The target is succinate dehydrogenase assembly factor 2, mitochondrial.

Target sequence: MPENGPNPYIERPNEGITEKRARLLYQSRKRGMSENGLILSTFAAKYLSSFDKDQLVLYDKLINIPSNDWDLFYWATGVKETPSEFQNEIMELLKKHVKNEAKETRYRQPDLY

Starting minibinder: NPAEREARIRELRREIRQVRKFIAMLREAAAVATDEDNREMYEGTIEIFEERLRELERELAEVEQ

Predicted starting complex, target first:
Amino acid sequence: MPENGPNPYIERPNEGITEKRARLLYQSRKRGMSENGLILSTFAAKYLSSFDKDQLVLYDKLINIPSNDWDLFYWATGVKETPSEFQNEIMELLKKHVKNEAKETRYRQPDLY
Amino acid sequence: NPAEREARIRELRREIRQVRKFIAMLREAAAVATDEDNREMYEGTIEIFEERLRELERELAEVEQ
């Protein structure tokens, strides 16, 4: 089903910063690929508490404008070029996060699954 | 319930296709990478998604039985 209407991003009325942070945390958990802490859920857990309003808006746009979660992974790993509208500090932080996660996989190998 | 089982099979097959596609793209990127940090990132990300692929394939085999 299409996730974006004719207006790809409209700020929600009556949503304060605390509610926006909570919503984005929830959305990040639901858009992660698996329960093993894949990219968006671990990113949100690490960084969302420290984001100011402008950073939350940038993140909100990043996860809610694209219609396909796989595009975020393609951009964050660099297998596809990031569109200019998302070339910002949040994407740079996400790219750094992906590098850190890849490194940690090489050092920590859970055997439980 | 057969309908739920078939729906789950379709969902799993769709996810497996997407994970395989991403792994293939990462492998192509790793093969041409000139930056060691980037190559290390591609290889580590491949390992993450290969583990996920094995989980999905195992679940699909269980549901199809």

All structures and outcomes here are computed predictions, and none has been checked by experiment.

## Mutant 1: R52H

With R52H, predicted binding improves over the start. Arg52, on binder helix 2, only grazes target Met33, Ser34 and Glu35, whereas His52 rests against Met33 and Leu38. A compact ring probably suits this greasy patch better than a long, charged chain. Binder Glu40 also gains a hydrogen bond to target Tyr107. This becomes the working design.

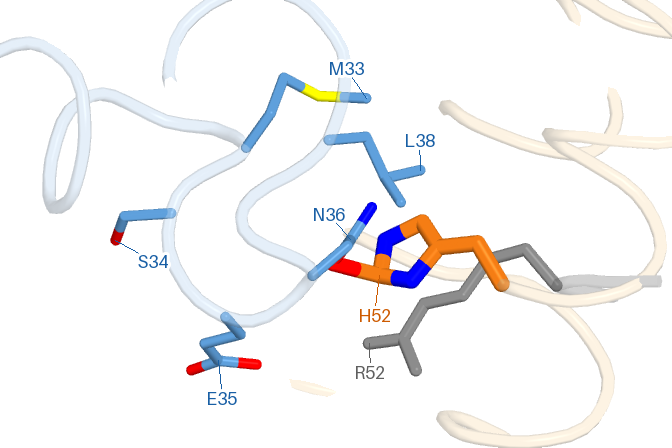
R52H near target Met33, Ser34, Glu35 and Leu38, with the old side chain gray, the new one orange and target residues blue. In every panel, a dashed line is a polar contact in that particular model; the text follows the consensus of the predictions, so the two can differ.

## Mutant 2: M41Q, T45L

Set against the working design, the M41Q/T45L mutant has far inferior predicted binding. On binder helix 2, Met41 lies against target Thr77, Val98, Lys99 and Ala102, but Gln41 keeps only Lys99. Leu45 fills in against Thr77, Val98 and Ala102, which Thr45 merely brushed, while binder Leu26 loses Thr77 and binder Phe49 loses Phe73. A polar amide may suit this largely nonpolar site poorly, though either edit could be responsible. Neither is kept.

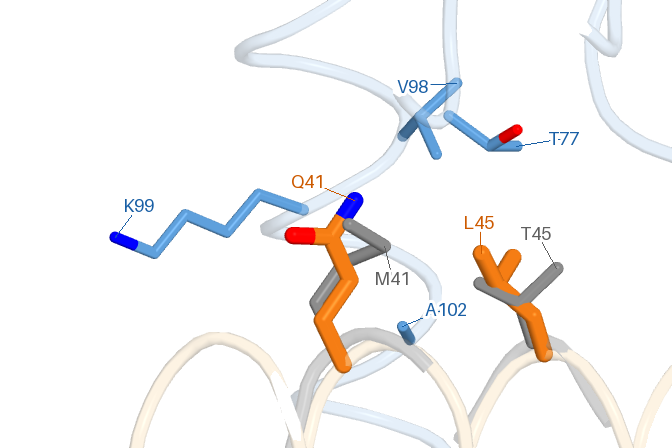
M41Q and T45L with target Thr77, Val98, Lys99 and Ala102.

## Mutant 3: F22L

Once F22L is in the sequence, expected affinity is much lower. Phe22, on binder helix 1, nestles among target Trp70, Phe73 and Tyr74, and with leucine there is no reliable docked arrangement. Hydrophobicity alone seems insufficient, and this aromatic cluster probably needs the broad, flat ring. Phe22 stays.

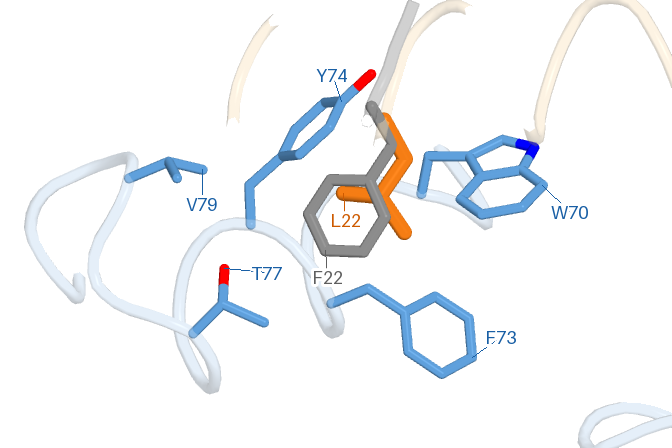
F22L beside target Trp70, Phe73 and Tyr74.

## Mutant 4: Q18K, T45V, E55R

So, Q18K/T45V/E55R versus the working design: the mutant is predicted to bind more weakly. Lys18, on binder helix 1, leans on target Trp70 as Gln18 did. Val45 firms up contact with target Thr77, and Arg55 hydrogen-bonds to target Ser34 where Glu55 had no stable partner. These contacts don't explain the decline, and all three edits are dropped.

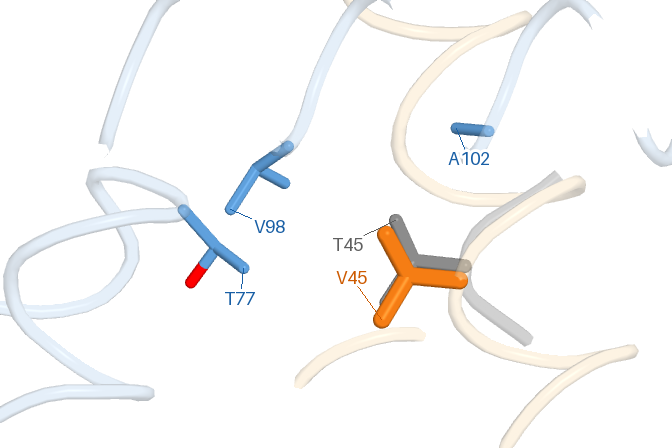
T45V near target Thr77, Val98 and Ala102.

## Mutant 5: E43Y, T45L, F49M

As for E43Y, T45L and F49M together, predicted binding suffers. All sit on binder helix 2. Tyr43 still touches target Arg106 but gives up glutamate's salt bridge. Met49 keeps target Met33 and Trp70 but loses Ile39 and Phe73, which Phe49 reached.

Leu45 again covers target Thr77, Val98 and Ala102, while binder Met41 loses Thr77 and Val98 and binder Leu26 loses Thr77. Leucine may be crowding its neighbours, though no edit is isolated. New polar contacts from binder Asp37 and Tyr42 don't rescue the mutant, which is set aside.

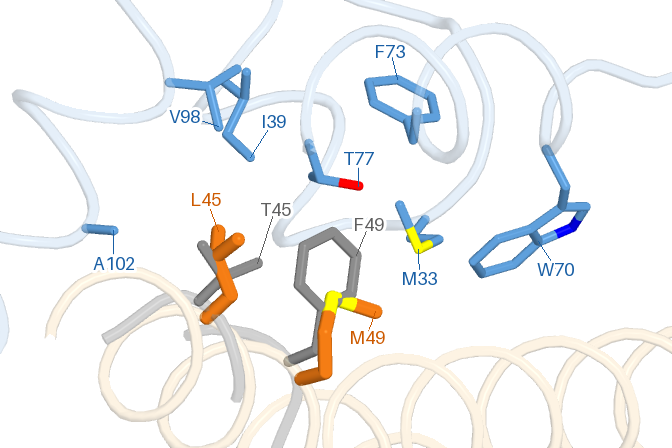
F49M and T45L with target Ile39, Trp70, Phe73, Thr77 and Val98.

## Mutant 6: M25H, Y42R, E59K

Compared with the working design, the M25H/Y42R/E59K mutant has superior predicted binding. Met25, on binder helix 1, lay against target Tyr74 and Val79. His25 gives up Val79 but both touches Tyr74 and hydrogen-bonds to it. On helix 2, Arg42 hydrogen-bonds to the backbone of target Thr77, which Tyr42 only skimmed. Binder position 59 has no lasting contact either way, and binder Phe49 loses target Phe73.

The new hydrogen bonds plausibly help, but the credit belongs to the set, and all three edits carry forward.

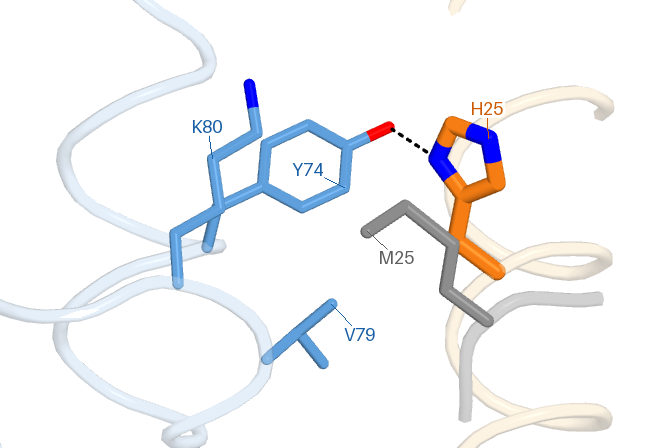
M25H near target Tyr74, Val79 and Lys80.

## Mutant 7: V19T, E51R

Once V19T and E51R are in, expected affinity is higher. Thr19, on binder helix 1, has less contact with target Trp70 than Val19 had. On helix 2, Glu51 had no steady partner, and Arg51 sits near target Arg108, a normally unfavorable pairing. Binder Met41 also loses Ala102, and binder Phe49 loses Met33. The contacts don't account for the gain, but both edits join the working design.

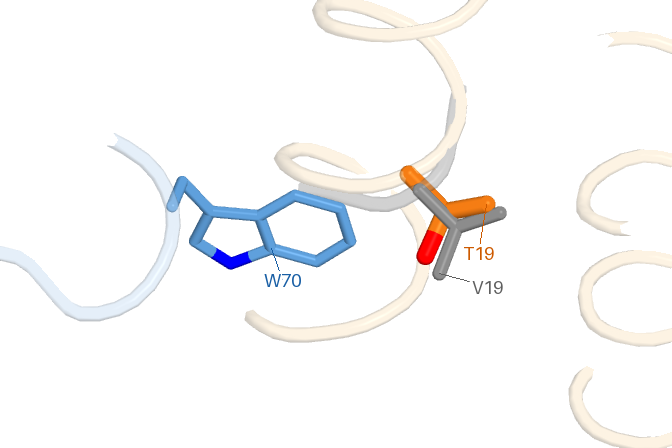
V19T beside target Trp70.

## Mutant 8: E55R

So, E55R versus the working design: they are predicted to bind about equally. Glu55, on binder helix 2, has no persistent contact, and arginine only grazes target Leu38. The position seems too peripheral for its charge to matter much. Glu55 stays.

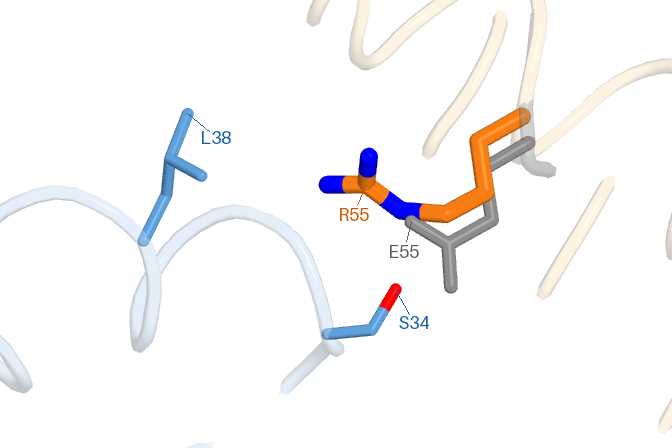
E55R near target Ser34 and Leu38.

## Mutant 9: M41R

On the matter of M41R, predicted binding suffers badly. Like glutamine earlier, Arg41 keeps target Lys99 but loses Thr77 and Val98, although binder Thr45 moves closer against Thr77. This edit stands alone, so it suggests that the site wants a nonpolar chain. A positive charge beside Lys99 may add to the cost. Met41 is retained.

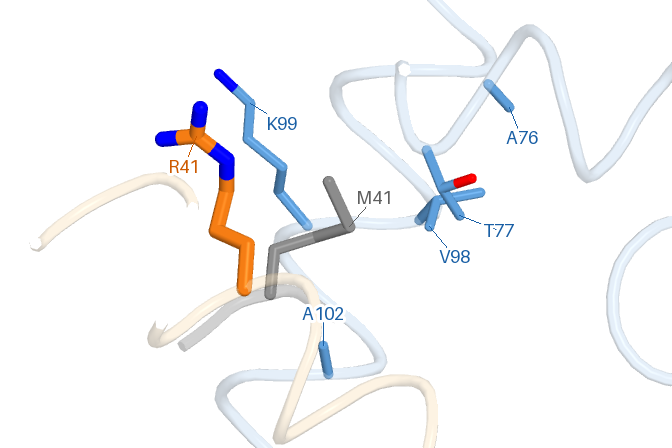
M41R with target Thr77, Val98, Lys99 and Ala102.

## Mutant 10: E40D

Set against the working design, the E40D mutant is about equal in predicted binding. Glu40, on binder helix 2, hardly reaches target Arg106, while the shorter Asp40 forms a salt bridge with it. Competition from water may leave such a pair worth little. The edit is not adopted.

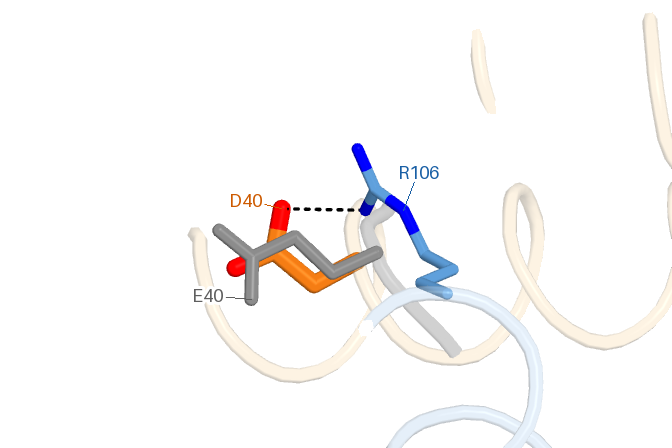
E40D beside target Arg106.

## Mutant 11: E40D, E55R

Once E40D and E55R are combined, expected affinity is essentially unchanged. Binder Asp40 again pairs with target Arg106, and Arg55, like Glu55, finds no steady partner. Edits that are neutral separately stay neutral together, and neither is kept.

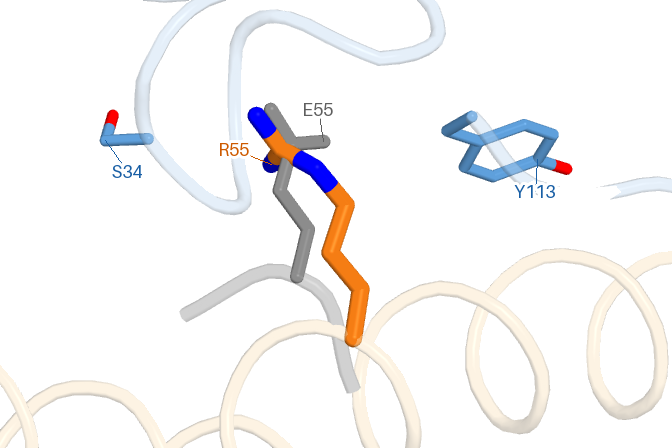
E55R with target Ser34 and Tyr113.

## Mutant 12: E43T

So, E43T versus the working design: predicted binding is about the same. Binder Thr43 trades glutamate's salt bridge with target Arg106 for simple contact, and binder Leu26 picks up target Val79. That bridge looks dispensable, so its loss alone probably doesn't explain mutant 5. Glu43 remains.

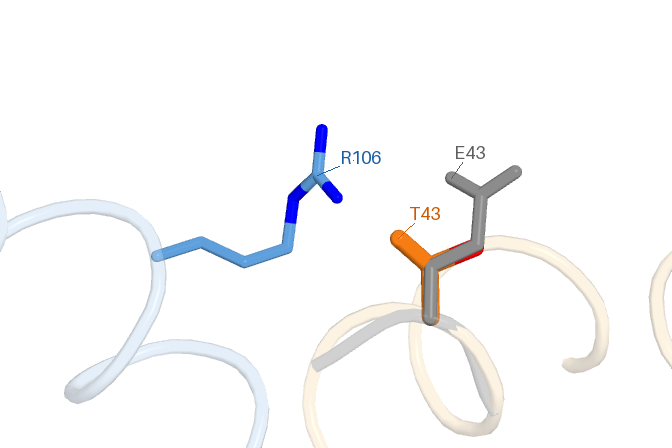
E43T beside target Arg106.

## Mutant 13: Q18K, A33E, E40D

With Q18K, A33E and E40D, predicted binding suffers greatly. The binder shifts on the target, yet local contacts hardly change. Lys18 still meets target Trp70, position 33 in the binder's loop remains without a partner, and Asp40 only brushes target Arg106. Since E40D alone was neutral, suspicion falls on A33E or on Q18K, which also appeared in mutant 4. The cause is unresolved, and none is kept.

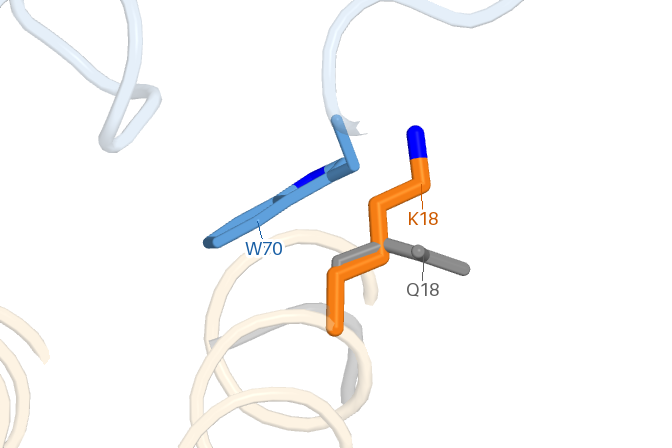
Q18K beside target Trp70.

## Mutant 14: E11Y, Q18D, F22L

Against the working design, the E11Y/Q18D/F22L mutant shows far inferior predicted binding. Along binder helix 1, Glu11 touched target Met33, Gln18 touched Trp70, and Phe22 sat in the aromatic cluster. The mutant cannot be placed with confidence. F22L did this alone earlier and may suffice here, so we learn little about the other edits. All are discarded.

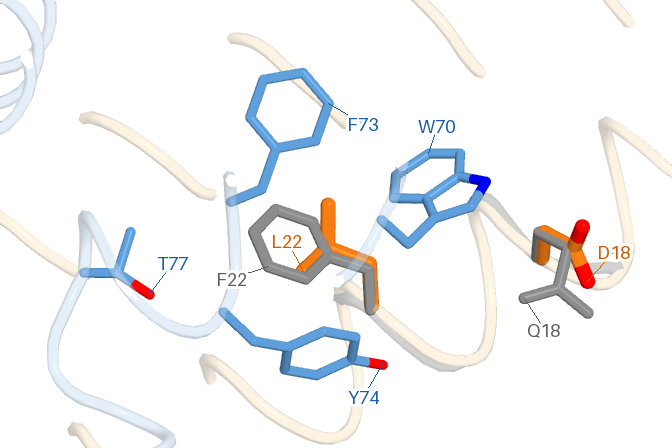
F22L and Q18D, laid onto the earlier design's pose, with target Trp70, Phe73 and Tyr74.

## Mutant 15: E47Y, R51Y, K59F

Once E47Y, R51Y and K59F are in, expected affinity is far lower. On binder helix 2, Glu47 rested on target Thr105, Arg51 was near target Arg108, and Lys59 had no stable contact. No trustworthy binding mode emerges, so there are no new contacts to inspect. Bulky aromatics may suit this polar edge poorly. The working design stands.

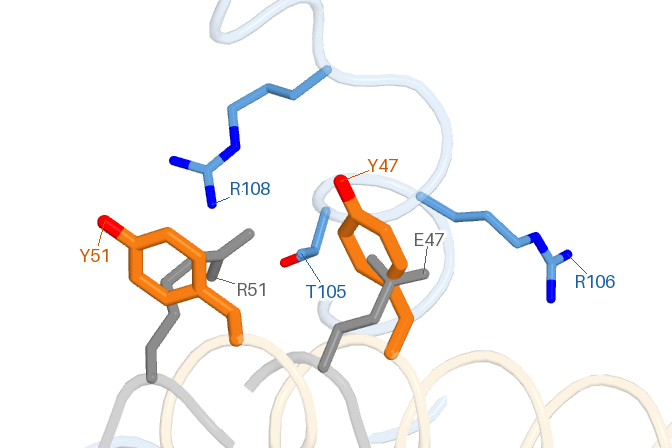
E47Y and R51Y near target Thr105, Arg106 and Arg108.

## Mutant 16: F49L

So, F49L versus the working design: the mutant is predicted to bind much more weakly. In this comparison Phe49, on binder helix 2, contacts target Ile39, Trp70 and Phe73, whereas Leu49 only grazes Met33. Binder Leu26 gains target Val79 without making up the loss. As with methionine earlier, a nonaromatic chain seems unable to fill the site. Phe49 stays.

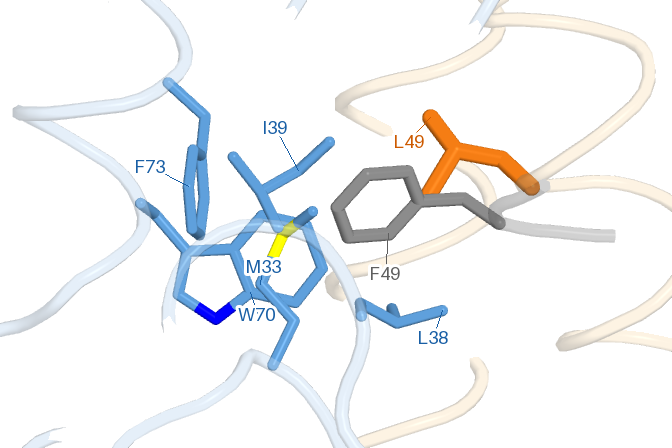
F49L with target Met33, Ile39, Trp70 and Phe73.

## What this target wants

The best design overall is mutant 7, which carries V19T, M25H, Y42R, E51R, R52H and E59K and is predicted to bind far better than the start.

Final sequence: NPAEREARIRELRREIRQTRKFIAHLREAAAVATDEDNREMREGTIEIFERHLRELERKLAEVEQ

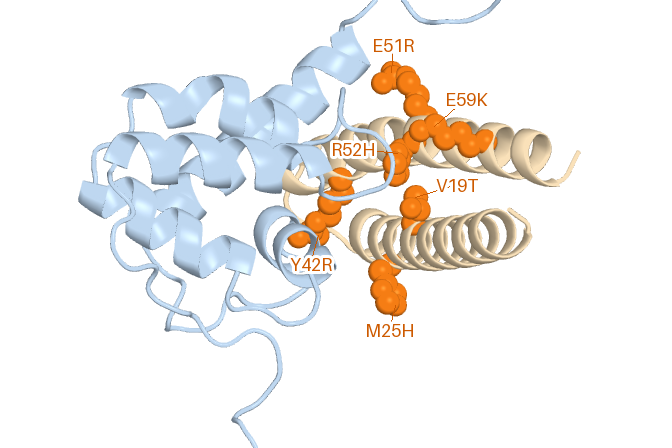
The whole final complex, with the target pale blue, the binder pale orange and side chains that differ from the start as orange spheres.

The predictions favor a hydrophobic core, with binder Phe22 against target Trp70, Phe73 and Tyr74, binder Phe49 against Ile39, Trp70 and Phe73, and binder Met41 against Thr77, Val98 and Lys99. Binder Leu26 adds contact with Thr77, and binder Ile48 with Glu101 and Thr105.

Around that core, they favor binder His52 by target Leu38. Hydrogen bonds from binder His25 to target Tyr74 and from binder Arg42 to the Thr77 backbone also look useful, although they were only tried together. Salt bridges to target Arg106 and the charge at binder position 55 make little modelled difference.

The predictions argue against leucine at binder positions 22 and 49, and against polar or charged chains at 41. More tentatively, because these edits always came in groups, they disfavor lysine at 18, leucine or valine at 45, and aromatics at 47, 51 and 59 together.